Side-chain replacements in a minibinder for a bacterial GGDEF domain-containing protein

The target, a GGDEF domain-containing protein: MNIDDISRCSSLLQRIEDVNAERARAFSRLTVIFSTPDRLSGKNIVLLNSDAIHKVFEEFMAANSELLALVEEYNEIASRVGMDEFNVILRG

The starting binder: SELEKLRKLKDLLKELIDEAGNESFKEYLDYADKYFDEVEKTGSRRAILNFLEFANFIMMLYTKIQGGVSREEILKRLQ

Folding the sequences together gives this model.
């Protein structure tokens, strides 16, 4: 087993965890934005905040794209050394 | 073909963006083209997954704006 492959896998796993945490936080923020009622509450008018949506969309898509790239690289190395690969599943 | 199914999805997403009626969201039309173009150019699973996550975002946005429209109702328009 190549020492460089072992070291790269460890780095990739750490980065994957960090990026997935970023992705999950961005998705949670989108979920909150989309679940907030557009209604009058007392003297408050609640409107959809397009600037916030754009910002969180950018963060989510960037993190999602980076996560997929990292998983692809990890799986290439894991395949070479006979380690378990990440299974990327599409939600229905 | 799978590529043509994804192209129909891109066209649907652009219809949804237009129907949302909010000028602030019109720039997602460009994103729809960019994500699909990467699928067409590379054919990679990574590009397809990125495009599908974008599609999910647009359907969430549309459902929030239009109200009373389900994801299943939207996807029926692909037929």
């Amino acid at each position: 087993m190549n020492i460089d492959d072992i070291s790269r896998c460890s780095s990739l796993l750490q980065r994957i965890e960090d990026v997935n945490a970023e992705r999950a936080r961005a998705f949670s923020r989108l979920t909150v934005i989309f679940s907030t009622p557009d209604r009058l509450s007392g003297k408050n008018i609640v409107l959809l905040n397009s600037d916030a949506i754009h910002k969180v969309f950018e963060e989510f898509m960037a993190a999602n794209s980076e996560l997929l790239a990292l998983v692809e690289e990890y799986n290439e190395i894991a395949s070479r050394v006979g380690m378990d690969e990440f299974n990327v599943i599409l939600r229905g | 073909s799978e590529l043509e199914k994804l192209r129909k999805l891109k066209d649907l997403l652009k219809e949804l963006i237009d129907e949302a009626g909010n000028e602030s969201f019109k720039e997602y039309l460009d994103y729809a083209d960019k994500y699909f173009d990467e699928v067409e150019k590379t054919g990679s699973r990574r590009a397809i997954l990125n495009f599908l996550e974008f599609a999910n975002f647009i359907m969430m946005l549309y459902t929030k704006i239009q109200g009373g429209v389900s994801r299943e109702e939207i996807l029926k328009r692909l037929q």

All structures and changes in binding described here were predicted, not measured.

I65L left the binder a stronger one by prediction. In the binder's third helix, I65 had only grazed target L48, whereas leucine rested against it. Branching farther from the backbone probably helped it reach this hydrophobic loop residue. The variant became the template, the best design so far and the basis for further replacements.

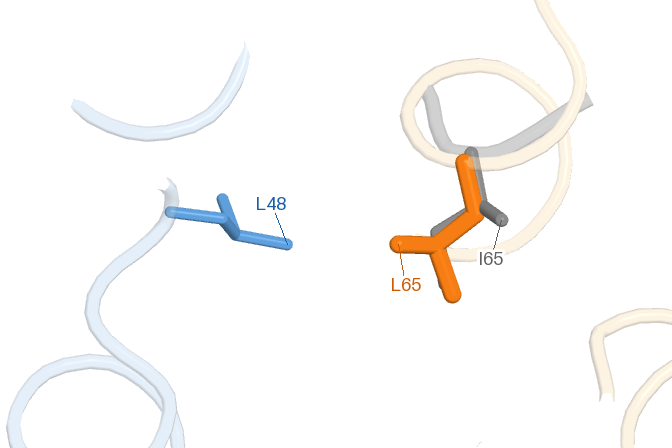
I65L beside target L48, with the old side chain gray, the new one orange and target residues blue. Throughout, dashed lines are the polar contacts of just the one model drawn; the text counts only contacts that most of the models share.

When M60I was introduced, the predicted verdict was severe impairment. M60, in the third helix, had lain against target F27 and F34, and the variant could not be placed reliably on the target. A flexible methionine may fit between those rings better than a short, branched isoleucine.

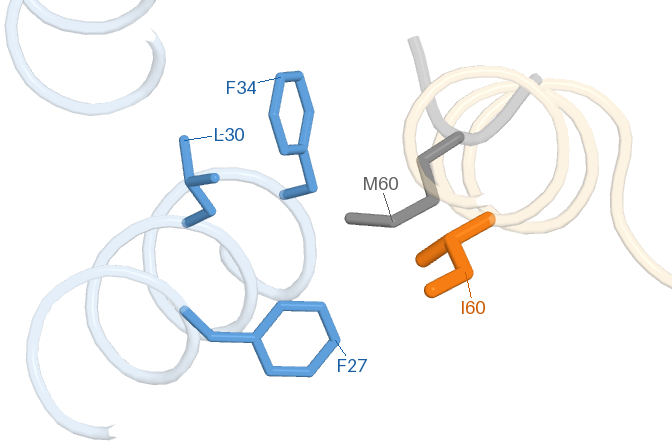
M60I with target F27, L30 and F34.

Of the template and the Y31P variant, the better predicted binder was the template, by far. Y31, in the second helix, had touched target F57 and E58 and hydrogen-bonded to E58. Proline gave no dependable model of the complex, plausibly because it both removes the phenol ring and disrupts helices.

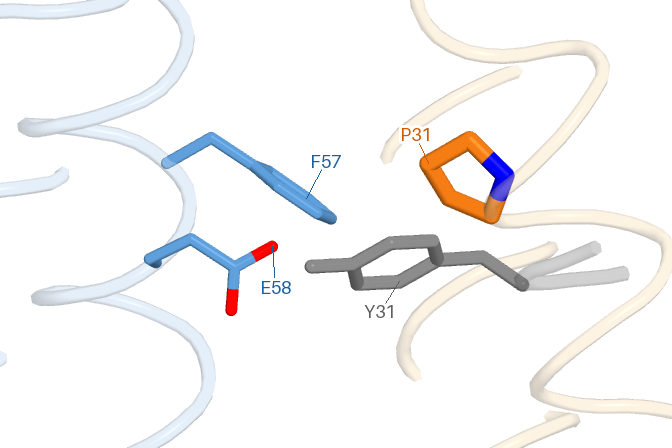
Y31P with target F57 and E58.

With F25E present, modelled binding appeared greatly diminished. F25, in the second helix, had nestled against target L48, S50, I53 and H54, and with glutamate the binding mode became uncertain. Burying a charge against that partly hydrophobic patch was probably costly.

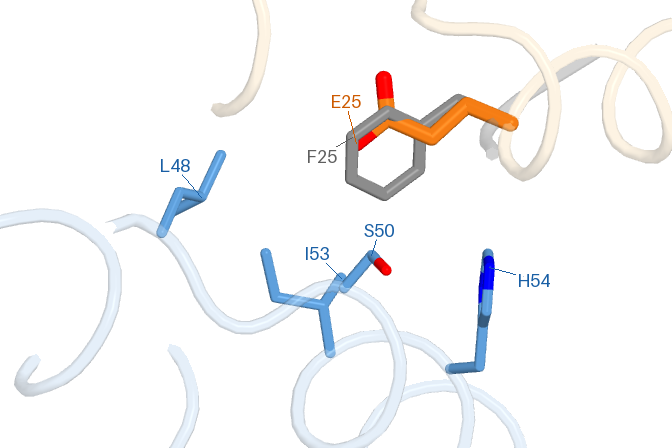
F25E, laid onto the earlier design's pose, with target L48, S50, I53 and H54.

With M60L included, the binder was predicted to fall far short of the template. Leucine kept target F34 but lost F27, while binder K64 lost its hydrogen bond to the target T36 backbone and its salt bridge to D38. Together with M60I, this suggested that the site needs methionine's unbranched reach as well as its hydrophobicity.

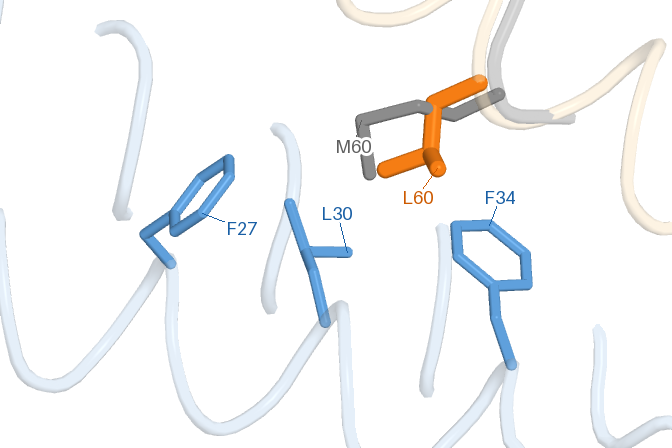
M60L with target F27, L30 and F34.

For the L13T variant, binding was expected to increase over the template. Neither residue at this first-helix position made a lasting target contact. Elsewhere, binder E27 no longer sat near the like-charged target E58, but binder K64 lost its salt bridge to target D38. Reduced repulsion may have helped, though the contacts did not clearly explain the gain. L13T joined I65L in the template.

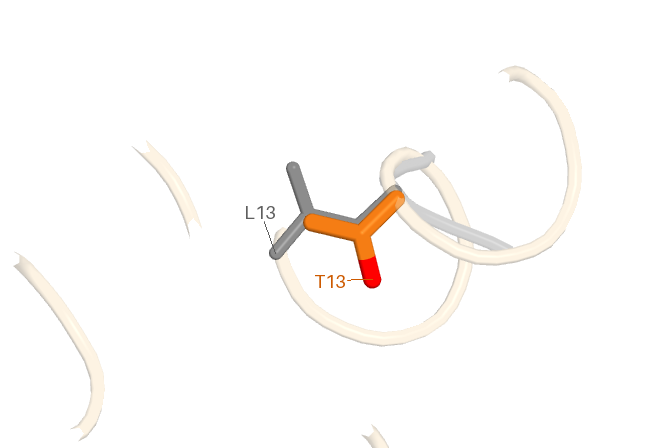
L13T, with no target residue close enough to be drawn.

E27N left the binder about equally good by prediction. In the second helix, E27 had leaned on target H54, which asparagine only brushed. Neither that contact nor the charge seemed to matter much, and the template kept E27.

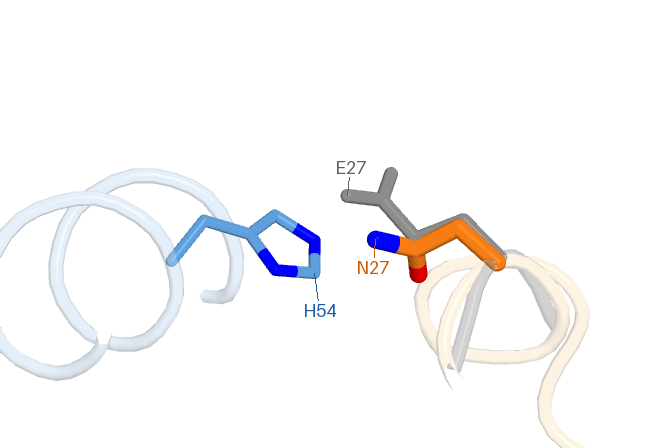
E27N with target H54.

When E53D was introduced, the computed verdict was a large impairment. E53, in the third helix, had formed salt bridges with target R23 and R91 while lying against F60 and M61. Aspartate kept the hydrophobic contacts and hydrogen-bonded to target N64, but lost the bridges. Being one carbon shorter, it apparently could not reach the arginines.

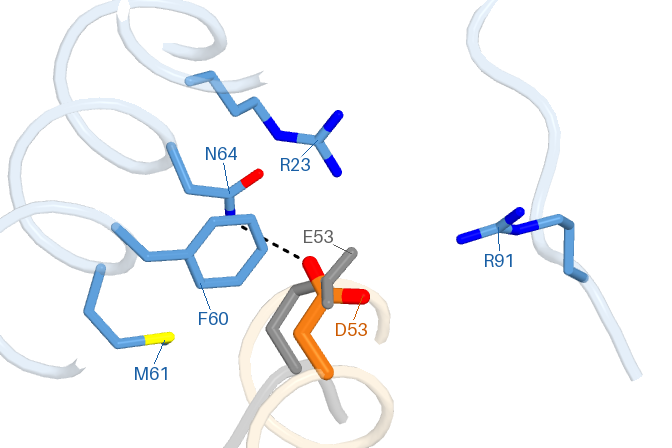
E53D with target R23, F60, M61, N64 and R91.

Between the template and the E27S variant, neither was clearly the better predicted binder. Serine gave up the contact with target H54, and binder Y31 stopped leaning on target E58. As with asparagine, the position seemed tolerant of a smaller, neutral side chain. The template was unchanged.

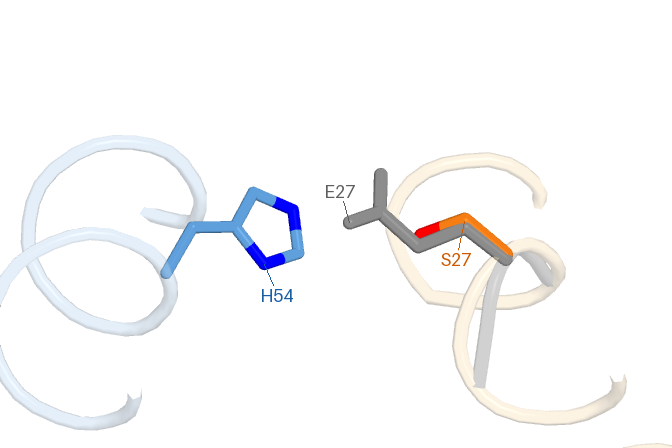
E27S with target H54.

In the presence of F54I, predicted binding appeared sharply reduced. Both residues at this third-helix position touched target F57. However, binder Y31 lost its hydrogen bond and packing with target E58, and binder N50 its hydrogen bond to target N64. Binder L65 regained a lapsed contact with target L48, evidently without compensating. The aromatic ring may have held its neighbors in position.

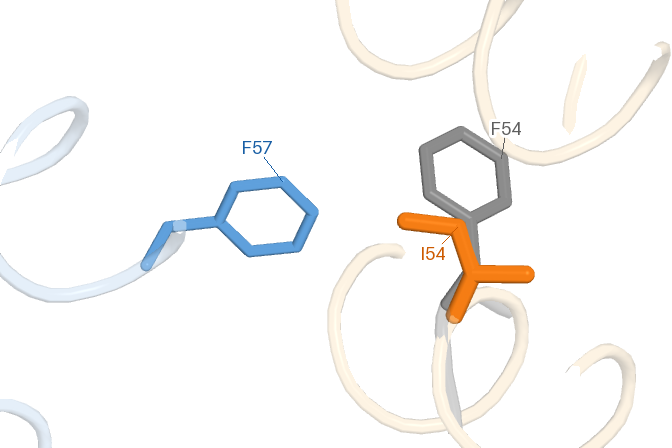
F54I with target F57.

With L61Y included, the binder was predicted to outbind the template. In the third helix, leucine had touched target F34, and the larger tyrosine also reached target I53, perhaps filling that hydrophobic patch better. Binder Y31 came to rest on target H54, and the bridge from binder K64 to target D38 returned. In exchange, binder F25 drew away from target S50 and I53, and binder S24 lost a backbone hydrogen bond with target H54. L61Y was carried into the template.

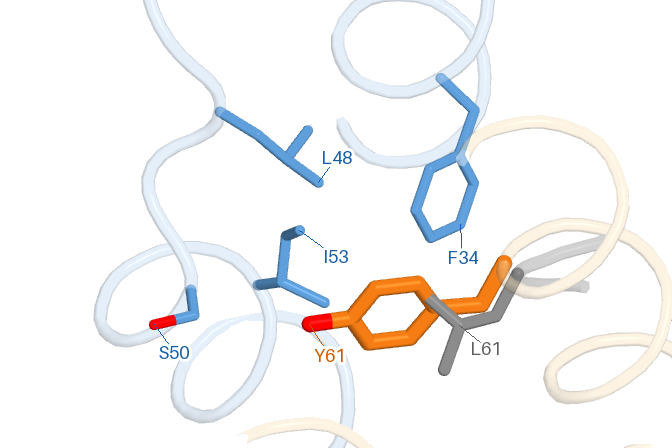
L61Y with target F34, L48, S50 and I53.

For the F57I variant, binding was expected to drop steeply. Binder F57, in the third helix, had sat among target L30, F34, I53 and the target's own F57. Isoleucine produced no trustworthy arrangement of the complex, suggesting that this pocket needs a broad ring to fill it.

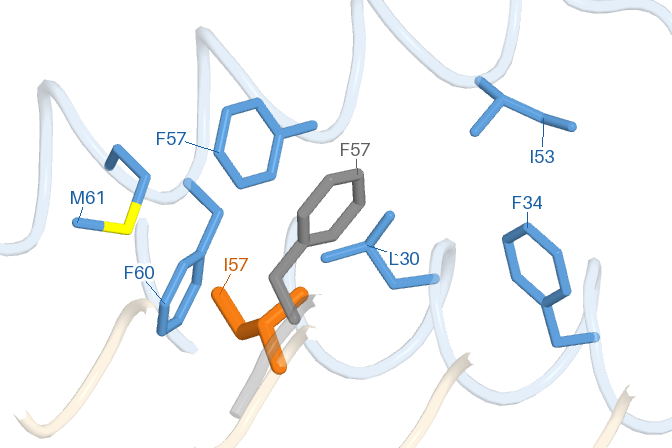
Binder F57I with target L30, F34, I53, F57, F60 and M61.

L52N left the binder's predicted strength about where it was. At this third-helix position, asparagine touched target L90 just as leucine had, and binder L49 picked up target V88. The contact with this loop apparently did not demand a hydrophobic side chain at 52. The template retained leucine.

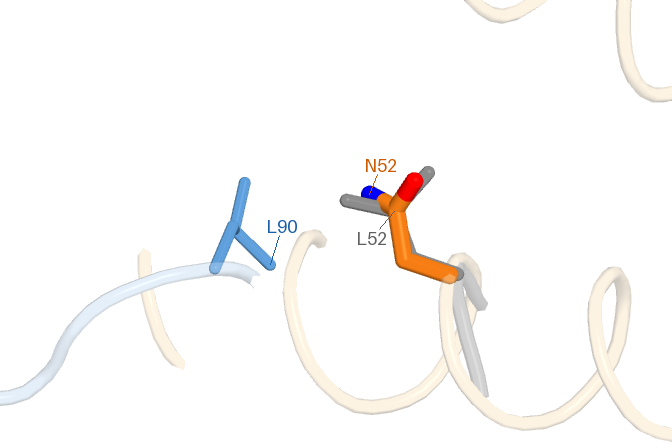
L52N with target L90.

When E53L was introduced, the modelled verdict was heavy impairment. Leucine lay against target F60, M61 and N64 but could not form salt bridges with R23 and R91. Binder N50 also traded target N64 and S65 for M61, and binder M60 lost target F27. As with aspartate, keeping the packing seemed no substitute for pairing with the arginines.

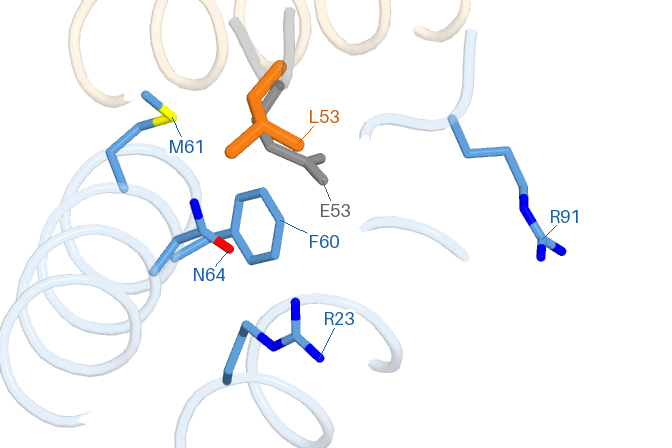
E53L with target R23, F60, M61, N64 and R91.

Of the template and the Y61F variant, the template was much the better predicted binder. Y61 had covered target F34 and I53, yet without its hydroxyl the complex could not be modelled with confidence. The contacts did not explain this, since the hydroxyl had no evident hydrogen bond to the target, and leucine had worked without one.

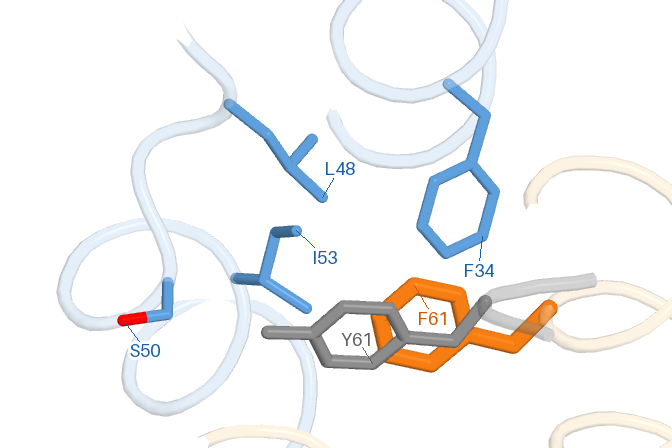
Y61F with target F34, L48, S50 and I53.

With E53K present, computed binding appeared far weaker, and no credible docking emerged. Lysine would put a positive charge where glutamate had paired with target R23 and R91, presumably turning attraction into repulsion. The replacements at 53 together pointed to a need for both negative charge and length.

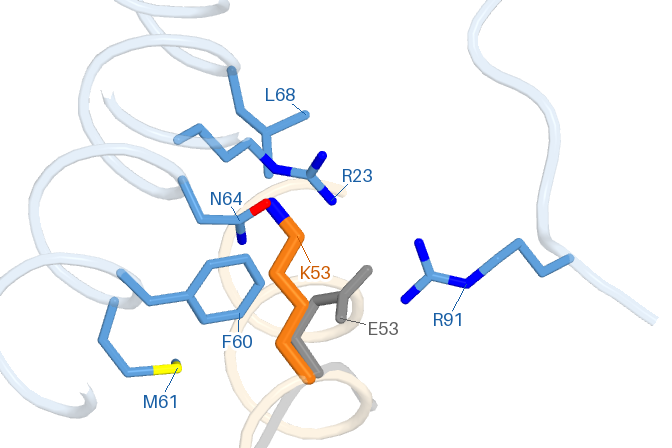
E53K, laid onto the earlier design's pose, with target R23, F60, M61, N64, L68 and R91.

With Y28T included, the binder was predicted to trail the template badly. Y28, in the second helix, had hydrogen-bonded to target H54 and rested on target F57. The variant's position on the target was left in doubt. Threonine has a hydroxyl too, but is probably too short to do either job.

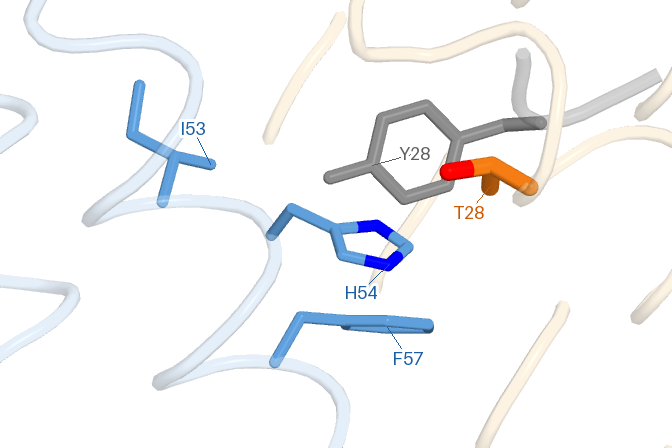
Y28T with target I53, H54 and F57.

For the N50S variant, binding was expected to stay level with the template. N50, in the third helix, had hydrogen-bonded to target N64 and touched S65, whereas serine merely skimmed target M61, N64 and L68. That hydrogen bond therefore seemed dispensable, and its loss was unlikely to explain the F54I or E53L results alone. The template kept N50.

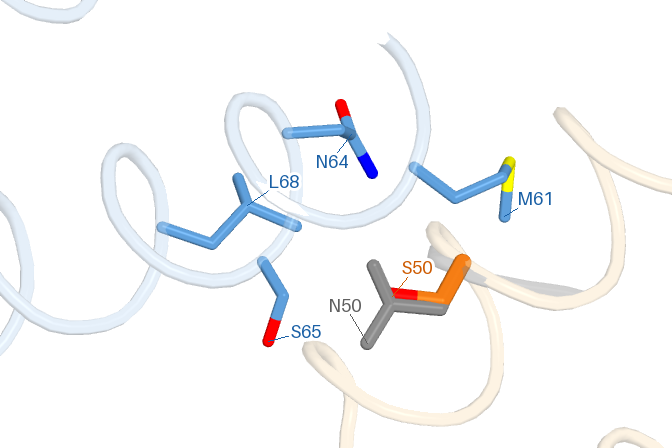
N50S with target M61, N64, S65 and L68.

The best design overall was L13T+L61Y+I65L, predicted to bind far better than the starting binder and with a confidently modelled interface.

Its sequence: SELEKLRKLKDLTKELIDEAGNESFKEYLDYADKYFDEVEKTGSRRAILNFLEFANFIMMYYTKLQGGVSREEILKRLQ

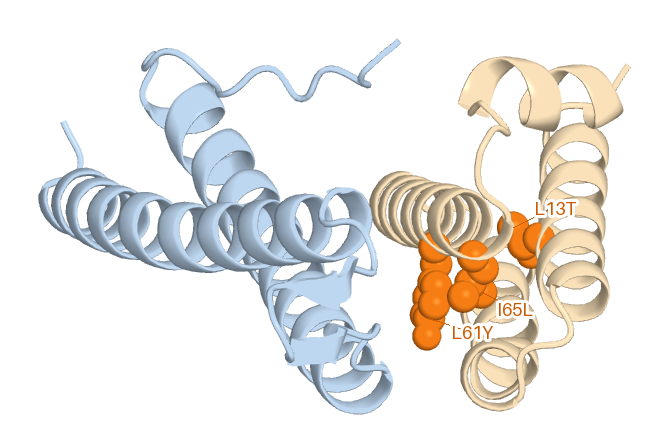
The final complex, with the target pale blue, the binder pale orange and side chains that differ from the start as orange spheres.

For this target, the predictions favored a largely aromatic binding face on the binder's second and third helices. Binder F57 filled the pocket of target L30, F34, I53 and F57, with unbranched M60 reaching target F27 and F34, and Y61 covering target F34 and I53. Binder Y28, Y31 and F54 gathered around target F57, the tyrosines adding hydrogen bonds to target H54 and, for Y31, E58. The crucial charge appeared to be binder E53, long enough to pair with target R23 and R91. Binder R46 and K64 also bridged to target E72 and D38, though neither was replaced to test its worth.

The predictions also favored keeping binder F25, L65 and T13, although none had a steady target contact in the final model, and they tolerated the smaller or more polar residues tried at 27, 50 and 52. They argued against shrinking the aromatics at 28, 54 and 57, branching at 60, proline at 31, glutamate at 25, phenylalanine at 61, and shortening, neutralizing or reversing the charged side chain at 53.